The target is a response regulator receiver protein from Syntrophobacter fumaroxidans: MRSFGGLRAGFQGVVMALVLVLDDERDACQLMARIISSFGHEVKAFTDSEEALKWVTRVEPDLALLDVGLRGSYGIDVVDRFLRIRPKLKAILITGYPSMATAGEAFHSGTLDLLVKPVELDELEARVRLALGLIK

The starting design is a 67-residue minibinder: MTKEERDLKLYNELYPYVSAIVEDKMKNEGMEFKDVIYDISKLLKDDLNADGTKVFIKVAHDIRQAL

Folding the sequences together gives this model.
Amino acid sequence: MRSFGGLRAGFQGVVMALVLVLDDERDACQLMARIISSFGHEVKAFTDSEEALKWVTRVEPDLALLDVGLRGSYGIDVVDRFLRIRPKLKAILITGYPSMATAGEAFHSGTLDLLVKPVELDELEARVRLALGLIK
Amino acid sequence: MTKEERDLKLYNELYPYVSAIVEDKMKNEGMEFKDVIYDISKLLKDDLNADGTKVFIKVAHDIRQAL
């Protein structure tokens, strides 16, 4: 079941999705993976963007959460590389260094959302559910 | 003035400015919210640093939620 990807409703109406987590800081990556798992989703976590890119050639995740580099423009470049492999992939970019260009691109995109650090847990959960199409 | 006071001041200036443009463009030109925000982001690109951009993002989210 988990090898197929895509959204599936659980037996009690719980939706389990496959979420890629990419964060080049190991401890932050592990924390994020635990947080997303606590929302009821399966997580595949990476600290290296090239390893994550190789993985998405074989497996289609439902959502990517990316916290890479020190600047949002680098995060956009990484998202673009994921989208060339998986054009329908939804992404949430988490940044401490937003720019107006990145903000404009995120709002303009149907597939990219932008969260500015610090991010509260209830906000993160809501944005994940929104990206997965579980709420409006 | 503290950082928090500057951010609140900027929020109170940006919200009505952005909201008025969104309302006008969506109502009178049939533009979608995402396209109006994109245009505003380009208009303001050189006016807002990273702190101001954070405020703009919050303003845009709050306006979208209010629609």

The site centers on a target helix bearing Met100, Ala103, Gly104, Phe107 and His108, with a neighboring loop and strand. The binder meets it with its second and third helices and the loop between them. All structures and binding effects described here are predicted, and none is measured.

The first step puts isoleucine in place of Ser41 in the binder's second helix. The calculation strongly disfavors it. Serine only grazes the target's Met100 and Gly104, and with isoleucine no reliable complex is predicted. There may be too little room for a branched side chain.

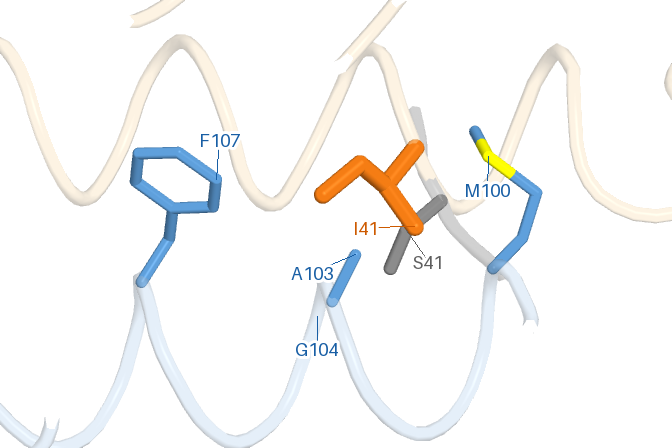
Isoleucine (orange) in place of binder Ser41 (gray), with target Met100, Ala103, Gly104 and Phe107 (blue). The close-ups each come from a single predicted structure, whose polar contacts are dashed; the description keeps to bonds found in a majority of the models.

Valine in place of Thr53, in the binder's third helix, is neither favored nor disfavored. Both side chains rest against the target's Pro98, Ser99 and Met100, suggesting that their shared shape matters more than the hydroxyl. Threonine stays.

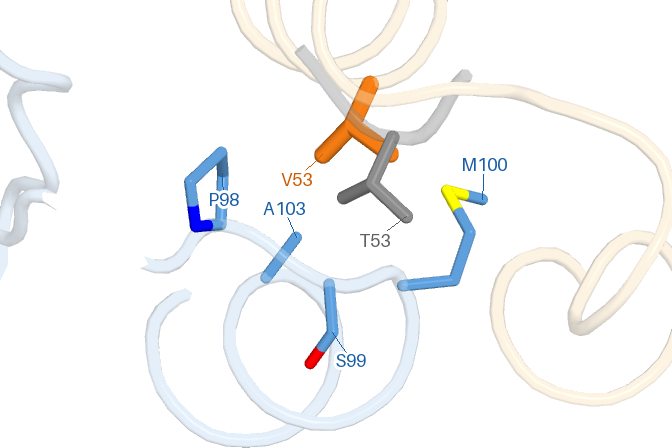
Valine in place of binder Thr53, with target Pro98, Ser99, Met100 and Ala103.

Next the binder takes methionine in place of Ile37, isoleucine in place of Ala50 and tryptophan in place of Phe56. The combination is heavily disfavored. The original residues meet the target's Phe107, Pro98 (lightly) and Met100, respectively, whereas the variant cannot be placed with confidence. Crowding is plausible, but no single mutation can be blamed.

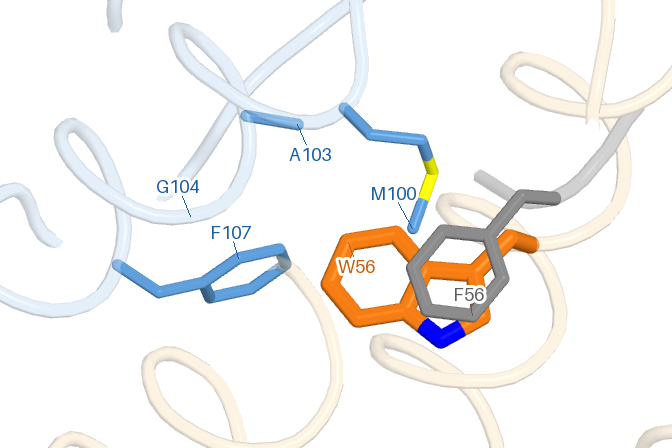
Tryptophan in place of binder Phe56, with target Met100, Ala103, Gly104 and Phe107.

Another step gives the binder histidine in place of Tyr38, phenylalanine in place of Leu44 and methionine in place of Phe56. It is disfavored by a wide margin. The tyrosine lies against the target's Gly104 and His108, while the other two positions adjoin its Met100. No dependable binding arrangement emerges, leaving the cause unresolved.

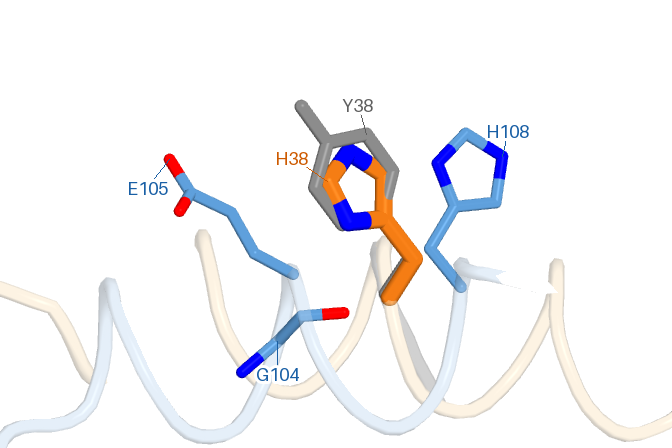
Histidine in place of binder Tyr38, overlaid on the earlier pose, with target Gly104, Glu105 and His108.

Tryptophan in place of the binder's Tyr38 makes little difference to the calculation. The larger ring covers the same target residues, Gly104 and His108, without finding a new partner, and is not kept.

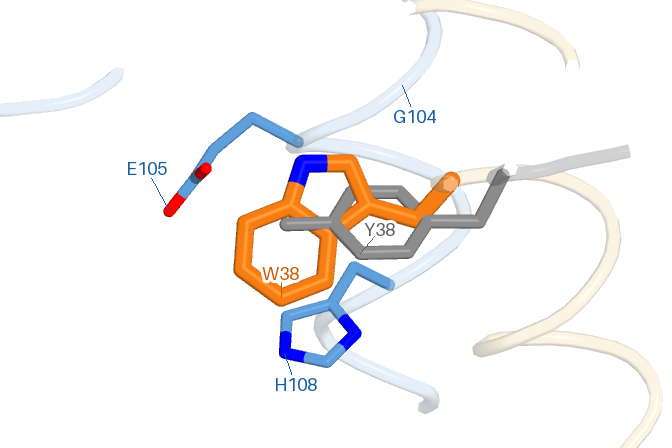
Tryptophan in place of binder Tyr38, with target Gly104, Glu105 and His108.

Phenylalanine in place of His61, in the binder's third helix, is favored by the calculation. Histidine touches the target's Phe107 and hydrogen-bonds to its Arg127; phenylalanine instead lies against target Asp113 and Leu130. The binder's Phe56 also gains contact with target Ala103. The new packing apparently outweighs the lost hydrogen bond, and this becomes the best design so far.

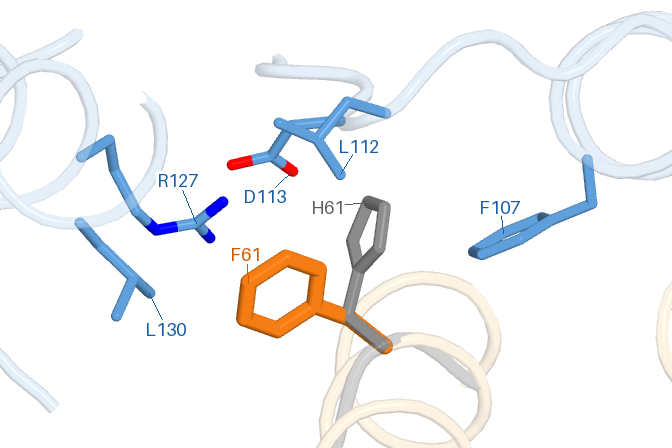
Phenylalanine in place of binder His61, with the old binder overlaid on the new pose, beside target Phe107, Asp113, Arg127 and Leu130.

On that design, glutamine in place of Ser41 is strongly disfavored. Serine now sits against the target's Met100, and its replacement yields no trustworthy complex. Since polar glutamine and nonpolar isoleucine fare alike, size is the likelier problem.

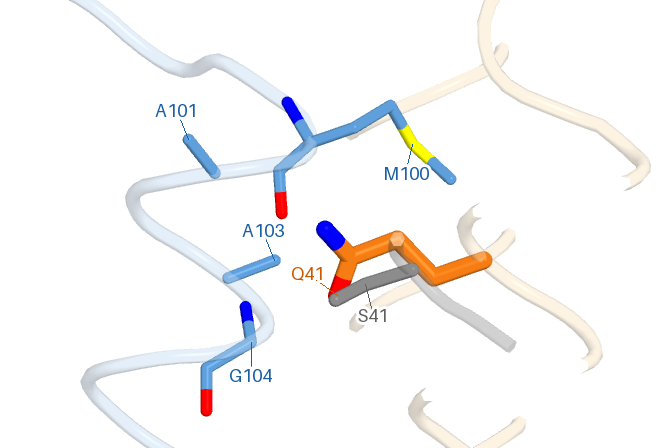
Glutamine in place of binder Ser41, with target Met100, Ala101, Ala103 and Gly104.

The calculation is indifferent to phenylalanine in place of the binder's Tyr38. The ring retains the target's Gly104 and His108 as partners and also reaches its Glu105. The hydroxyl seems dispensable, but removing it brings no advantage, so tyrosine remains.

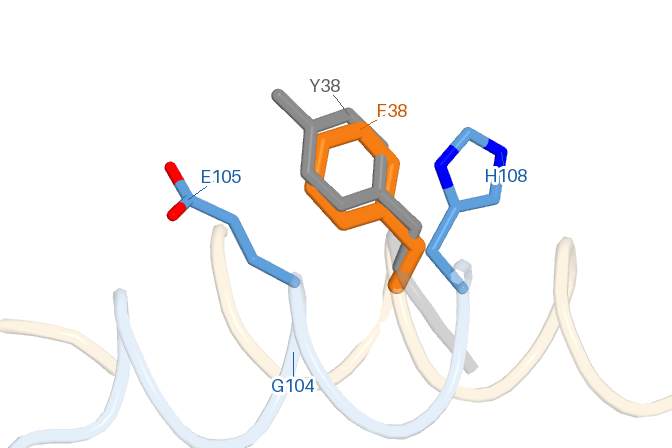
Phenylalanine in place of binder Tyr38, with target Gly104, Glu105 and His108.

Histidine in place of Phe33, in the binder's second helix, comes out about even. It turns a glancing contact with the target's Phe107 into a fuller one, showing that added contact need not improve predicted binding. It is not carried forward.

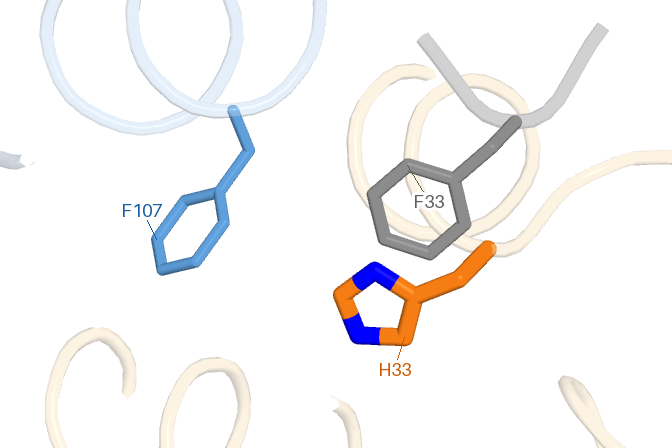
Histidine in place of binder Phe33, with target Phe107.

The binder next receives glutamate in place of Lys9, leucine in place of Tyr38 and glutamate in place of Ala50. The calculation favors this set. Leucine preserves the contacts with the target's Gly104 and His108, and binder Glu50 settles against target Pro98, which alanine only brushes. Position 9, in the binder's first helix, has no consistent target contact before or after. The gain cannot be assigned to one mutation, and all three enter the best design so far.

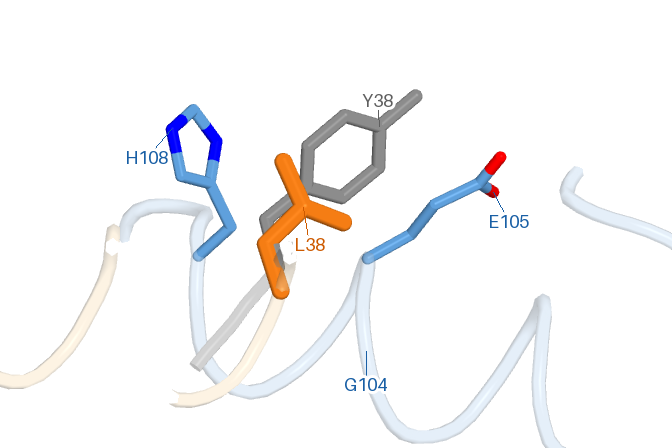
Leucine in place of binder Tyr38, with target Gly104, Glu105 and His108.

Glycine in place of Ile37, in the binder's second helix, is sharply disfavored. Isoleucine presses against the target's Phe107, while glycine merely skims its Gly104. The binder also loses the hydrogen bond from Asp35 to target His108, and the contacts of its Glu50 and Phe61 with target Pro98 and Leu130, although its Lys45 gains target Met100. Removing this hydrophobic support probably shifts the whole interface, and glycine may also loosen the helix.

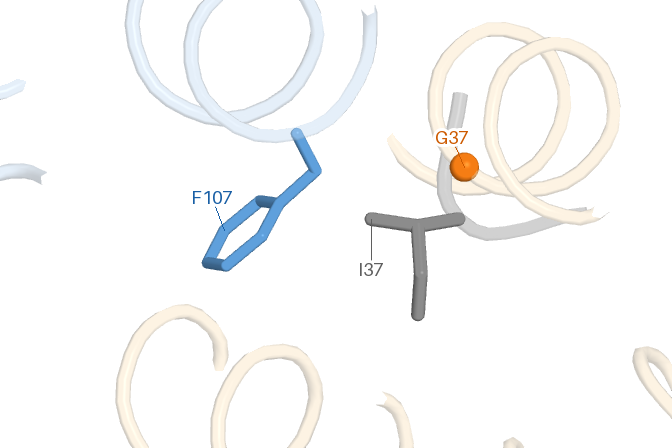
Glycine in place of binder Ile37, with target Phe107.

In the binder's connecting loop, glutamine in place of Leu48 is heavily disfavored. Either residue contacts the target's Met100, and binder Leu38 and Leu44 even gain contacts with target Glu105 and Met100, respectively. The contacts alone do not explain the result; burying a polar amide against methionine may be costly.

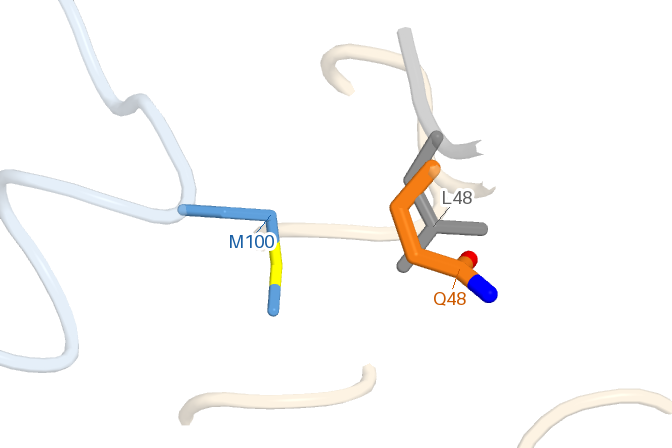
Glutamine in place of binder Leu48, with target Met100.

The following step puts tyrosine in place of Glu50, glutamine in place of Thr53 and phenylalanine in place of Arg64, all in the binder's third helix. The calculation disfavors it strongly. Beforehand, the first two positions meet the target around Pro98, while the arginine lies on target Phe107 and hydrogen-bonds to the backbone of target Leu112. Afterward, the binder's placement is uncertain. A phenylalanine side chain cannot make that bond, but any of the mutations could be responsible.

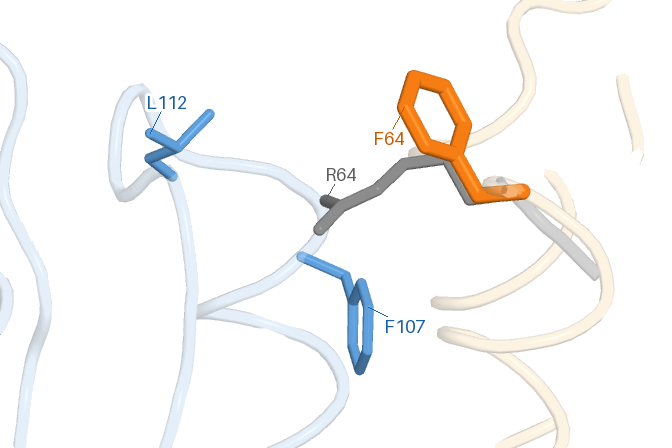
Phenylalanine in place of binder Arg64, overlaid on the earlier pose, with target Phe107 and Leu112.

With tyrosine in place of Asp35, glutamate in place of Lys45 and leucine in place of Phe61, the binder is greatly disfavored. In the best design so far, the aspartate hydrogen-bonds to target His108, the lysine grazes target Met100, and the phenylalanine meets target Asp113, Arg127 and Leu130. The variant gives no reliable complex, and the three effects cannot be separated.

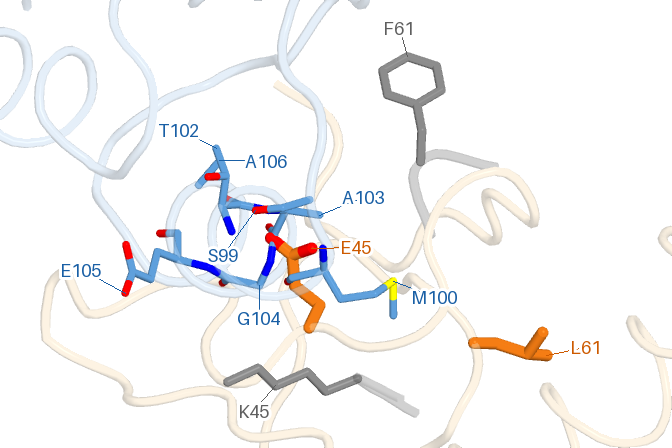
Leucine in place of binder Phe61 and glutamate in place of binder Lys45, overlaid on the earlier pose, with target residues including Met100, Ala103 and Gly104.

Arginine in place of the binder's Phe61 leaves the prediction essentially level. It forms a salt bridge with target Asp113 and a hydrogen bond to the backbone of target Leu114. However, it gives up target Leu130 and rests against the similarly charged target Arg127. These effects may cancel, and phenylalanine stays.

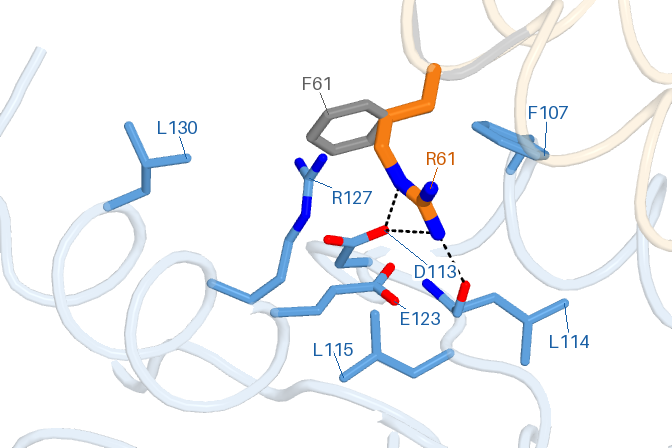
Arginine in place of binder Phe61, with target Asp113, Leu114, Arg127 and Leu130.

Leucine in place of the binder's Phe56 is disfavored by a large margin. The ring lies against the target's Met100 and Ala103, and without it no convincing complex is predicted. Hydrophobic character alone seems insufficient, as the smaller leucine probably fills this space poorly.

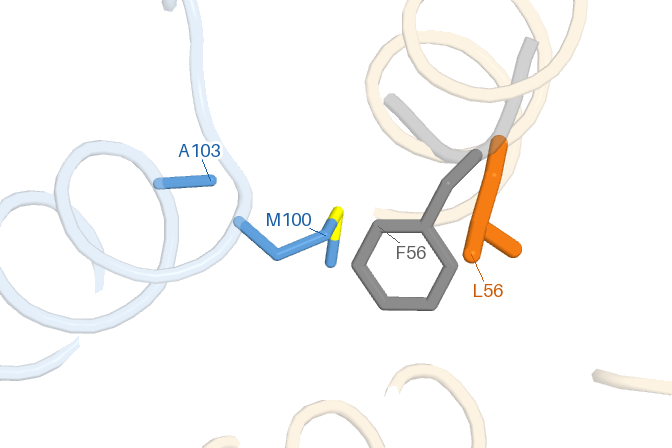
Leucine in place of binder Phe56, with target Met100 and Ala103.

The best design overall carries glutamate in place of Lys9, leucine in place of Tyr38, glutamate in place of Ala50 and phenylalanine in place of His61. It is strongly favored over the start, and its interface is predicted with confidence.

Its sequence is: MTKEERDLELYNELYPYVSAIVEDKMKNEGMEFKDVILDISKLLKDDLNEDGTKVFIKVAFDIRQAL

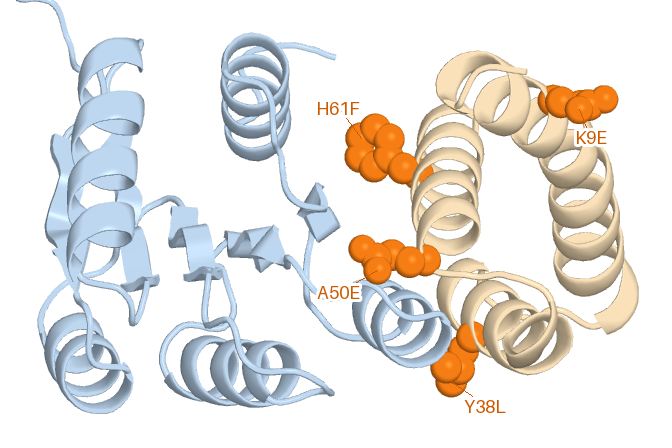
The final complex, with the target pale blue, the binder pale orange and the side chains that differ from the start as orange spheres.

For this target, the predictions favor a closely fitted hydrophobic surface around its Met100 and Phe107. On the binder, that means a substantial nonpolar side chain at 37, leucine at 48 and phenylalanine at 56, with small serine at 41 and compact threonine or valine at 53. Binder Ile57 and Ala60 complete the modelled packing, and binder Asp35 and Arg64 supply hydrogen bonds, though none of these four is tested alone.

Elsewhere the predictions allow more choice. Binder position 61 does better with phenylalanine than with histidine, and about equally with arginine; both preferred residues reach target Asp113. Binder position 38 accepts tyrosine, phenylalanine or tryptophan, while leucine there is favored in combination with glutamates at 9 and 50. The calculations argue against enlarging binder position 41, stripping the side chain from 37, making 48 polar or exchanging the ring at 56 for leucine.